Designing an antibody Fv against Streptococcus chorismate mutase

The target is Streptococcus chorismate mutase: MNLEQLRRELDFVDVQLVILLEKRMDLVNQIAAYKKREQIDVLNRKRETSILEMVSTNIQNTDYEKTILETFESIMTHSRLYQYQRLANDKD

The starting Fv, numbered sequentially along its heavy (H:) and light (L:) chains, with target residues left unprefixed, is: VH: EVQLVESGGGLVQPGGSLRLSCAASGFNLSYRIIHWVRQAPGQGLEWVAYIFGFVGSTSYADSVKGRFTISADTSKNTAYLQMNSLRAEDTAVYYCARPGKASELLGRPRELEYWGQGTLVTVSS VL: DIQMTQSPSSLSASVGDRVTITCRASQSIDDELAWYQQKPGKAPKLLIYSTSSLQSGVPSRFSGSRSGTDFTLTISSLQPEDFATYYCQQYDLDNLRITFGQGTKVEIK

The predicted pose of the binder on its target:
């Protein structure tokens, strides 16, 4: 497979990743609304540890462990920041 | 090949201290949760603690909380269980263990597929 | 923490018998249960994960099932090498803690 074909395959994968990230953010929004109603804290360190442990057990190629775990940590960090921002704006 | 090898067991007096090691090979210990599980002579299995090095997360069974400390050294690919204020009821074979990887099933429970051979700790006068 | 109540504590059976061991969870745990076999002087060996999935290399005479919070390990035709102690184990996905059943010693008559 030449470079142009590899780039087309990567573009397809990246579009799927965007679709999944949007779906994840939709769920994050629903969770944020639930946390607001039930007065539950945004940060749950035990839950985030559990998510990263689940990610680690689902990685097939161990060469990608560091990169994939760091990527998920970043996804969760930005989701948490989004939730904090949303709750702060709703305080008015 | 994934391997776990425990060491550092031995005879110690009540109130004493001992440090167990769990040397890992065939995987990077930082990216996997590691559990310690113990078994008193003639008794069942008891979960003791875990460490997930990537997150820096630890947890302990109530029976050892405040007395045992789990840690890891990524440069040596080794986890440690520091046991202080030892009691007779801490006498056991201590295993380290880690979950298997997901194979053909996504999101599967995290069962302990890999175990070391165990190291015996005896707390006696 | 979730409690796992395993029964019986011991049993005696003949080669060829059907053997059943039960674990009951104190609350719903979905399919988050494993079964281990342990022979004297050896580390536990994983037999069954996710309630009913056989680990690679485990004979098909071993099976697992669930009814509500009751989980069952079955050995359809007991063999001499099945003399061992069996443990169920739960893994709490929210806090990553592990709970074992008390164990069942299977003795061959």
């Amino acid at each position: 497979m030449n470079l142009e074909q590899l780039r087309r395959e990567l573009d397809f994968v990246d579009v799927q990743l965007v679709i999944l990230l949007e779906k994840r953010m939709d769920l994050v929004n629903q969770i944020a609304a639930y946390k607001k109603r039930e007065q539950i804290d945004v940060l749950n360190r035990k839950r985030e540890t559990s998510i990263l442990e689940m990610v680690s057990t689902n990685i097939q190629n161990t060469d990608y462990e560091k990169t994939i775990l760091e990527t998920f940590e970043s996804i969760m960090t930005h989701s948490r920041l989004y939730q904090y921002q949303r709750l702060a704006n709703d305080k008015d | 090949e994934v391997q776990l090898v425990e060491s550092g067991g031995g005879l110690v007096q009540p109130g004493g201290s001992l440090r167990l090691s769990c040397a890992a090979s065939g995987f990077n210990l930082s990216y996997r949760i590691i559990h310690w599980v113990r078994q008193a002579p003639g008794q069942g299995l008891e979960w003791v603690a875990y460490i997930f090095g990537f997150v820096g997360s630890t947890s302990y069974a109530d029976s050892v909380k405040g007395r045992f400390t789990i840690s890891a050294d990524t440069s040596k690919n080794t986890a440690y269980l520091q046991m202080n204020s030892l009691r007779a009821e801490d006498t056991a074979v201590y295993y380290c263990a880690r979950p298997g990887k997901a194979s053909e099933l996504l999101g599967r429970p995290r069962e302990l597929e890999y175990w070391g051979q165990g190291t015996l700790v005896t707390v006696s006068s | 923490d979730i409690q796992m109540t395993q029964s019986p504590s011991s049993l005696s059976a003949s080669v060829g018998d059907r053997v059943t061991i039960t674990c009951r969870a104190s609350q719903s745990i979905d399919d988050e249960l494993a079964w281990y076999q342990q022979k004297p002087g050896k580390a536990p060996k994983l037999l069954i994960y996710s309630t009913s999935s056989l680990q690679s290399g485990v004979p098909s005479r071993f099976s697992g099932s669930r009814s509500g919070t009751d989980f069952t390990l079955t050995i359809s035709s007991l063999q001499p090498e099945d003399f061992a102690t069996y443990y169920c184990q739960q893994y709490d996905l929210d806090n990553l803690r592990i709970t074992f059943g008390q164990g069942t010693k299977v003795e061959i008559k």

All structures and outcomes here come from computed predictions, not from measurements.

What is the verdict on threonine in place of H:Asn28, alanine in place of H:Gly53, glycine in place of H:Leu105 and serine in place of L:Asn95?

Result: Predicted to be beneficial, and this mutant becomes the baseline. H:28 still only grazes Glu65, as L:95 does Lys46, and H:53 stays off the target. H:Gly105 gains a faint contact with Asn58, too little to explain the improvement.

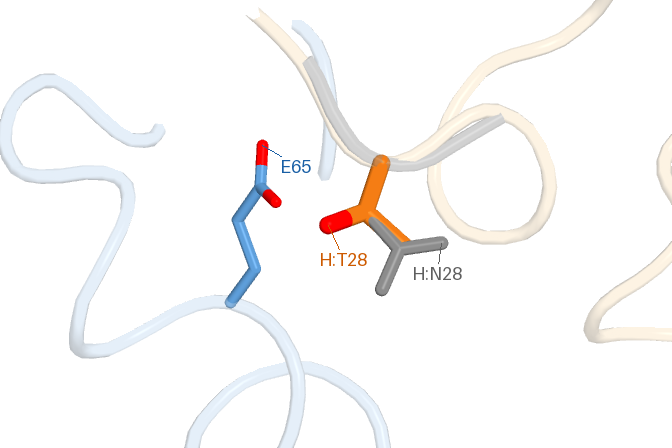
Threonine in place of H:Asn28 near Glu65, with the old side chain gray, the new one orange and target residues blue. The close-ups each come from a single predicted structure, whose polar contacts are dashed; some don't hold up in repeat predictions, and the text doesn't count them.

Should we expect leucine in place of H:Phe54 and aspartate in place of L:Leu96 to boost binding?

Result: No, expect a steep decline. In the baseline, H:Phe54 lies against Leu69, Glu70 and Glu73, and L:Leu96 against Thr49 and Ser50. The mutant cannot be placed reliably, but losing a ring and putting charge at a packing site may loosen both helical contacts.

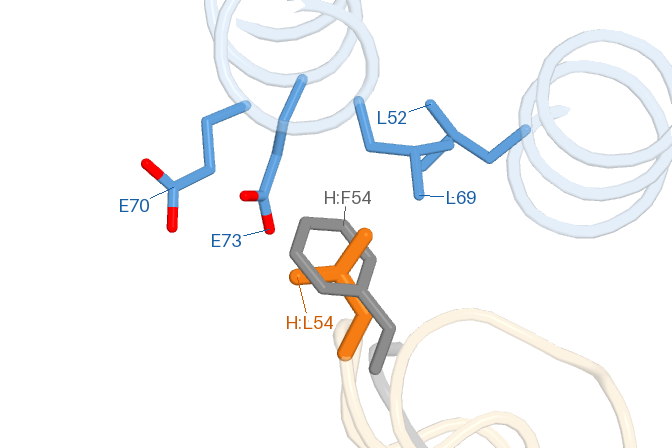
Leucine in place of H:Phe54, with Leu52, Leu69, Glu70 and Glu73.

How do tyrosines in place of H:Phe52 and H:Phe54 affect affinity?

Result: Predicted affinity decreases. H:Phe52 normally covers Leu52 and Glu53, and H:Phe54 the Leu69 patch. The added hydroxyls may be hard to accommodate there, though no dependable model of the complex shows this.

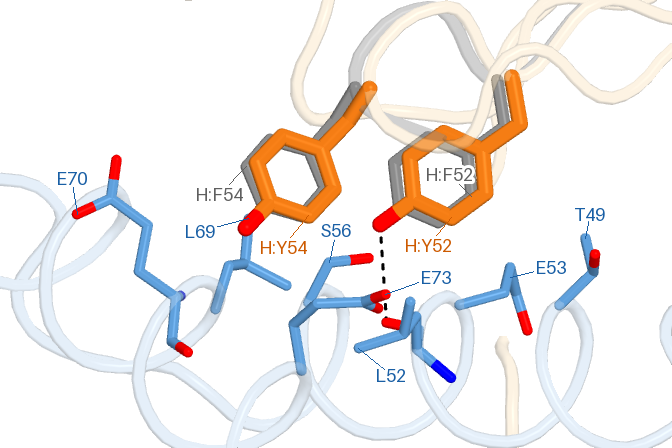
Tyrosines in place of H:Phe52 and H:Phe54, near Leu52, Glu53, Leu69 and Glu73.

Does the mutant with methionine in place of H:Phe54, arginine in place of L:Ser95 and proline in place of L:Leu96 lose affinity?

Result: Yes, a large loss is predicted. Its binding geometry is uncertain. Methionine lacks the flat ring that covers Leu69, proline may bend the loop away from Thr49 and Ser50, and arginine could repel nearby Lys46.

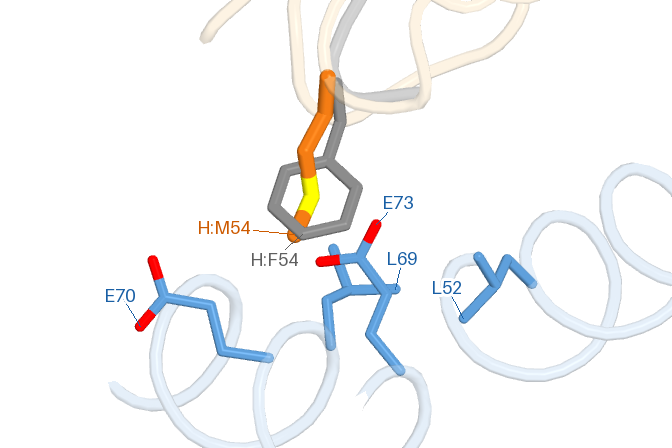
Methionine in place of H:Phe54, with Leu52, Leu69, Glu70 and Glu73.

Are tryptophan in place of H:Tyr31, threonine in place of H:Gly107 and tyrosine in place of H:Arg110 likely to strengthen binding?

Result: No, they are predicted to weaken it. H:Tyr31 rests on Glu65, Lys66 and Leu69, H:Gly107 brushes Asn58, and H:Arg110 meets Glu53. Crowding, or losing a positive charge beside Glu53, could be responsible, but the mutant has no trustworthy pose.

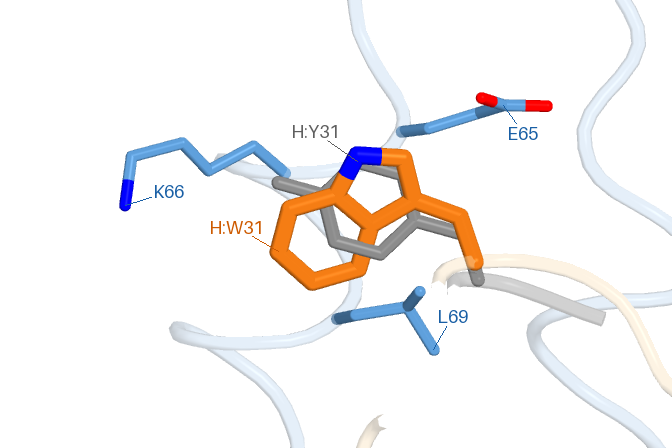
Tryptophan in place of H:Tyr31, with Glu65, Lys66 and Leu69.

What is the verdict on valine in place of H:Tyr31 and leucine in place of H:Lys101?

Result: Predicted to be detrimental. The new contacts are unresolved. Valine is probably too short to span tyrosine's patch, and a leucine side chain cannot hydrogen-bond to the Gln60 backbone as H:Lys101 does.

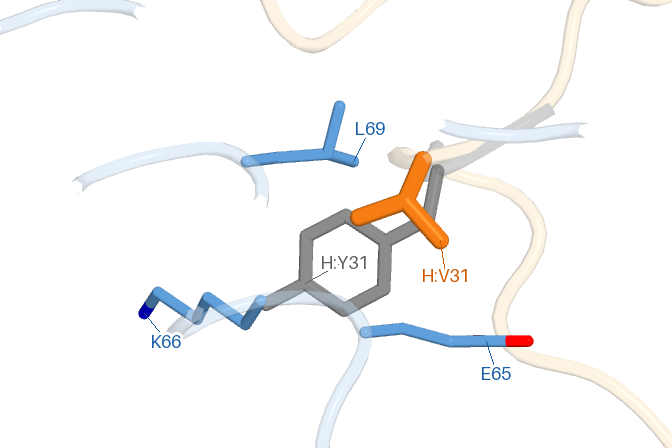
Valine in place of H:Tyr31, with Glu65, Lys66 and Leu69.

Should we expect arginine in place of H:Lys101 and glutamine in place of H:Glu113 to boost binding?

Result: Yes, a boost is predicted, and both mutations join the baseline. Where lysine bonds to the Gln60 backbone, H:Arg101 pairs backbone to backbone with Thr57, hydrogen-bonds to the Asn58 backbone and lies against Asn58 and Gln60. Arginine's several donors plausibly suit the carbonyls exposed at this helix end. H:113 makes no lasting contact either way, though removing its charge may contribute.

Elsewhere, H:Thr28, H:Tyr31 and H:Arg32 gain hydrogen bonds to Glu65, Ser56 and Ile59 respectively, while some contacts with Thr49 and Ser50 disappear.

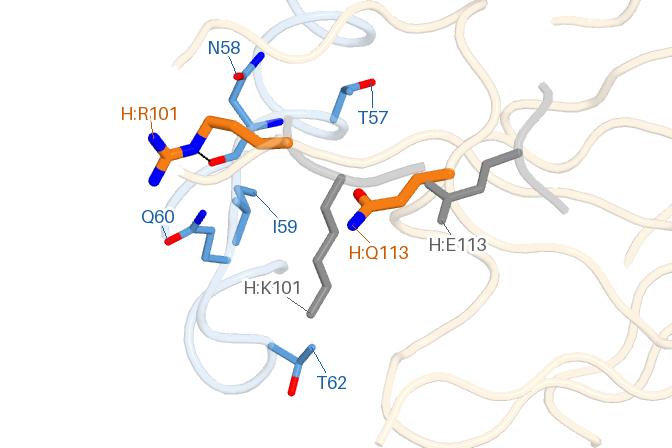
Arginine in place of H:Lys101 and glutamine in place of H:Glu113, with Thr57, Asn58, Ile59 and Gln60.

How is affinity affected by leucine in place of H:Phe27, histidine in place of H:Phe54, valine in place of H:Arg101 and glycine in place of H:Pro109?

Result: Predicted affinity falls sharply. The binder shifts, and H:Val101 touches Thr57 without arginine's hydrogen bonds. H:His54 keeps Leu69 and bonds to Glu73 but loses Glu70. H:Gly109 gives up proline's packing against Glu53 and Met54, while H:Leu27 loses only marginal contacts. New contacts with Lys46 and Thr49 apparently cannot compensate.

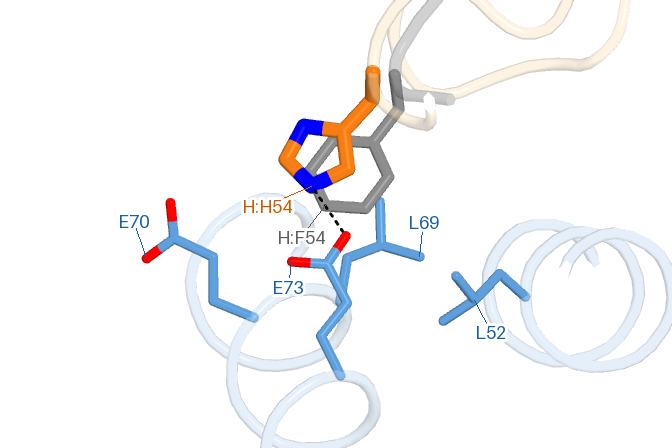
Histidine in place of H:Phe54, with Leu52, Leu69, Glu70 and Glu73.

Does the mutant with proline in place of H:Ser103, aspartate in place of L:Glu32 and valine in place of L:Leu93 lose affinity?

Result: Yes, a loss is predicted. L:Val93 gains a backbone hydrogen bond to Ser50, H:103 stops grazing Gln60, and L:32 remains out of contact. The bonds recently gained by H:Thr28, H:Tyr31 and H:Arg32 vanish, perhaps outweighing gains at Thr49, Ser50 and Thr57.

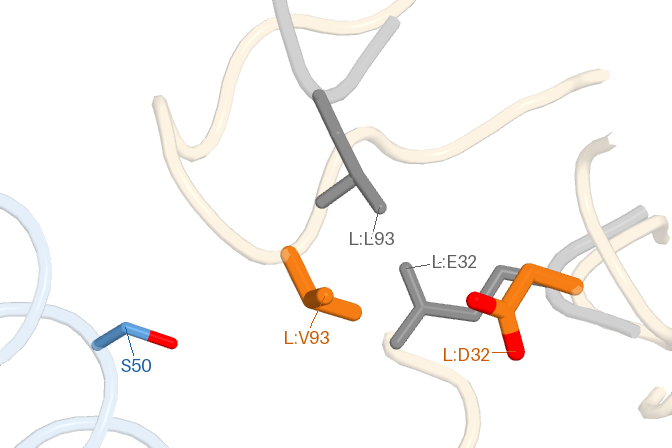
Valine in place of L:Leu93 and aspartate in place of L:Glu32, with Ser50, the old binder overlaid on the new pose.

Are aspartate in place of H:Tyr31, glutamate in place of H:Val55, aspartate in place of H:Leu106 and serine in place of H:Gly107 likely to strengthen binding?

Result: No, they are predicted to weaken it greatly. No convincing pose emerges. The acids replace residues that contact Leu69, Leu52 and Met54 respectively, where burying charge is probably costly, especially near the target's glutamates. Serine may also disturb the backbone bond from H:Gly107 to Asn58.

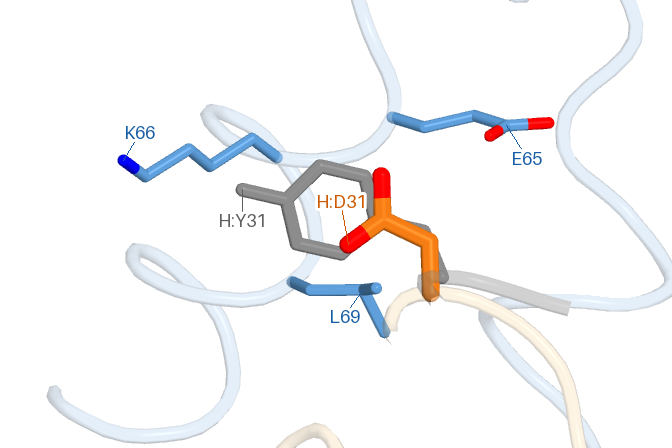
Aspartate in place of H:Tyr31, with Glu65, Lys66 and Leu69.

What is the verdict on leucine in place of H:Pro99, valine in place of L:Leu93 and methionine in place of L:Arg97?

Result: Predicted to be beneficial, and all three enter the baseline. The pose shifts, with H:99 moving its packing from Thr57 to Glu53 and the L:Val93 backbone bonding to Ser50. L:97 stays off the target. H:Phe52 and H:Ser57 settle onto Thr49, H:Arg32 trades hydrogen bonds for packing against Thr57, and H:Thr28 loses its bond to Glu65. Since L:Val93 also appears in a poorer mutant, its companions probably matter.

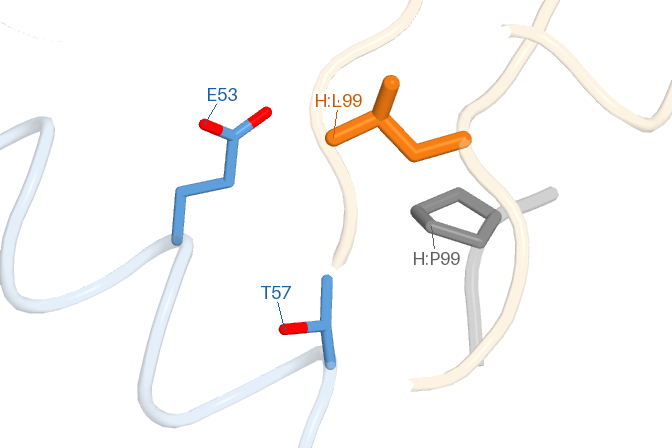
Leucine in place of H:Pro99, with Glu53 and Thr57.

Should we expect aspartate in place of H:Gly56, isoleucine in place of H:Leu106 and asparagine in place of L:Asp31 to boost binding?

Result: No, expect about the same affinity, so the baseline stands. None of the original residues steadily contacts the target, and of the new ones only H:Ile106 grazes it, at Asn58. H:Phe54 takes over the Leu52 contact from H:Val55.

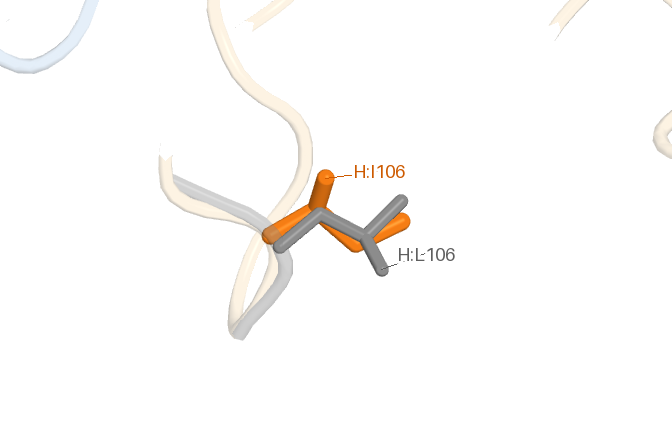
Isoleucine in place of H:Leu106, with no target residue near enough to draw.

How is affinity affected by serine in place of H:Thr28, glycine in place of H:Ala102, aspartate in place of L:Tyr91 and arginine in place of L:Ser95?

Result: Predicted affinity drops steeply. In the baseline, L:Tyr91 lies against Glu53 and hydrogen-bonds to it, while H:Ala102 bonds to the Thr57 backbone and touches Asn58. The other two positions are peripheral. Aspartate could repel Glu53 and glycine could slacken its loop, although the mutant's placement is too uncertain to tell.

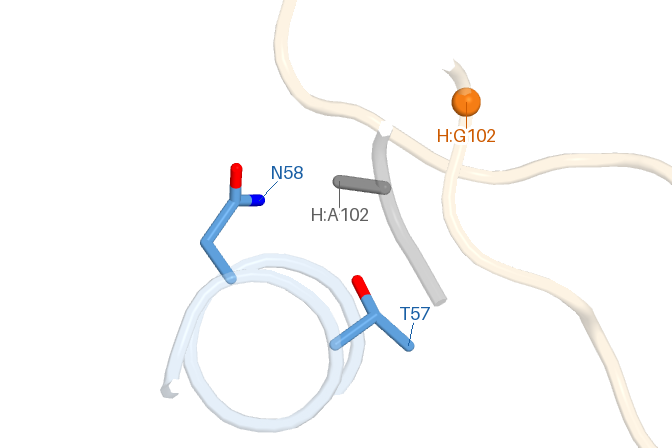
Glycine in place of H:Ala102, with Thr57 and Asn58.

Does the mutant with leucine in place of H:Phe54 and serine in place of H:Gly100 lose affinity?

Result: Yes, computed affinity is lower. H:Leu54 keeps Leu69 but no longer reaches Glu70 or Glu73, and H:Val55 leaves Leu52. H:100 skims Thr57 either way, so the missing ring is the likelier cause.

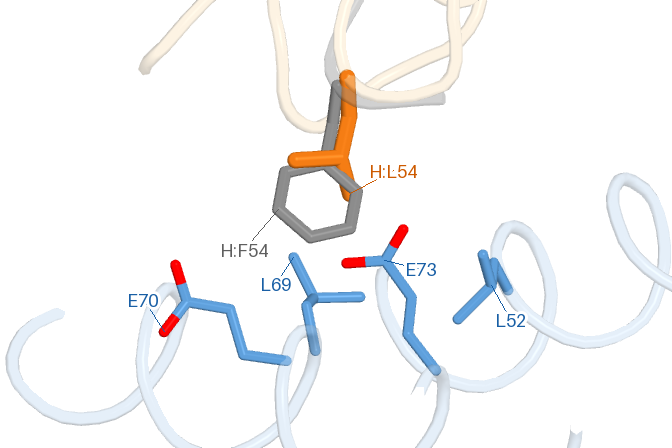
Leucine in place of H:Phe54, with Leu52, Leu69, Glu70 and Glu73.

Are alanine in place of H:Pro109 and glycine in place of L:Asp30 likely to strengthen binding?

Result: No, much weaker binding is predicted. Alanine keeps proline's contact with Thr57, L:30 remains out of contact, and H:Arg32 swaps Thr57 for a salt bridge with Glu65. These contacts do not explain so large a loss; proline may be holding the loop in shape.

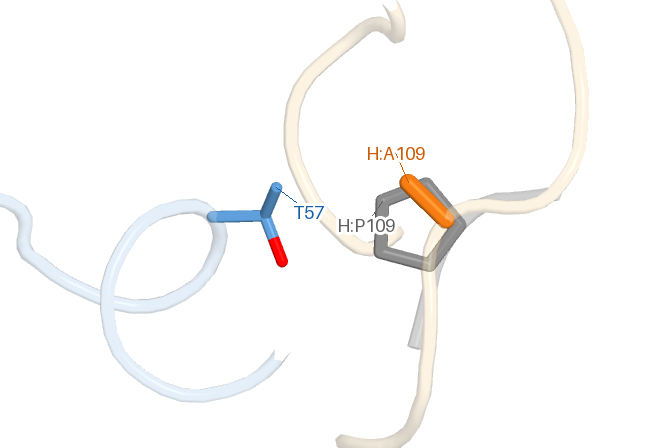
Alanine in place of H:Pro109, with Thr57.

What is the verdict on isoleucine in place of H:Leu106, alanine in place of H:Pro109 and alanine in place of L:Thr51?

Result: Predicted to be strongly detrimental. H:109 and H:Arg32 both lose Thr57, and H:Val55 loses Leu52. H:106 and L:51 have no stable contact before or after. Every mutant lacking H:Pro109 fares far worse, suggesting that its rigidity matters, though none changes it alone.

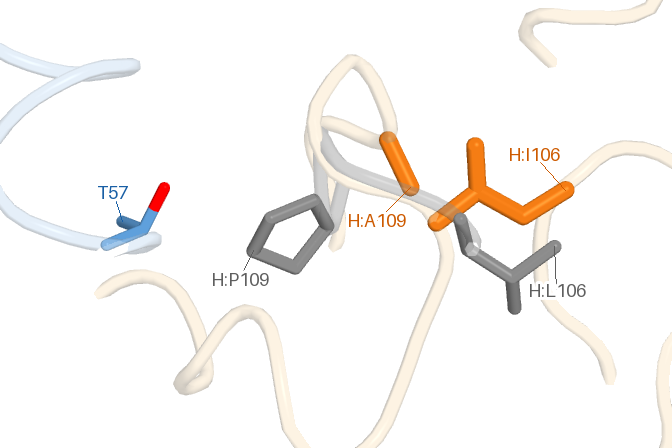
Alanine in place of H:Pro109 and isoleucine in place of H:Leu106, with Thr57.

The best design carries H:Thr28, H:Ala53, H:Leu99, H:Arg101, H:Gly105, H:Gln113, L:Val93, L:Ser95 and L:Met97. It is predicted to bind far better than the starting Fv, with moderate confidence in the modelled interface.

Its sequence is: VH: EVQLVESGGGLVQPGGSLRLSCAASGFTLSYRIIHWVRQAPGQGLEWVAYIFAFVGSTSYADSVKGRFTISADTSKNTAYLQMNSLRAEDTAVYYCARLGRASEGLGRPRELQYWGQGTLVTVSS VL: DIQMTQSPSSLSASVGDRVTITCRASQSIDDELAWYQQKPGKAPKLLIYSTSSLQSGVPSRFSGSRSGTDFTLTISSLQPEDFATYYCQQYDVDSLMITFGQGTKVEIK

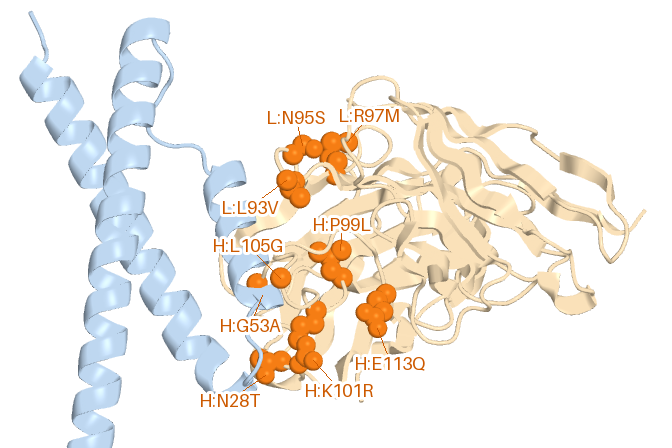
The final complex, with the target pale blue, the binder pale orange and side chains that differ from the start as orange spheres.

The predictions favor aromatic rings against this target's helices: tyrosine at H:31 over Glu65, Lys66 and Leu69, phenylalanine at H:52 over Thr49, Leu52 and Glu53, and phenylalanine at H:54 over Leu69, Glu70 and Glu73. They also favor surrounding Glu53 with H:Ile33, H:Leu99 and the hydrogen-bonding L:Tyr91, and keeping H:Val55 and L:Leu96 nonpolar. Near Thr57 and Asn58, the preferred loop has arginine at H:101, small residues at H:102 and H:107 that bond through their backbones, and proline at H:109.

They disfavor mutants that replace those rings, even with other aromatics, put acids at packing positions or remove H:Pro109. Because the mutations always come in groups, each single-residue preference remains an inference.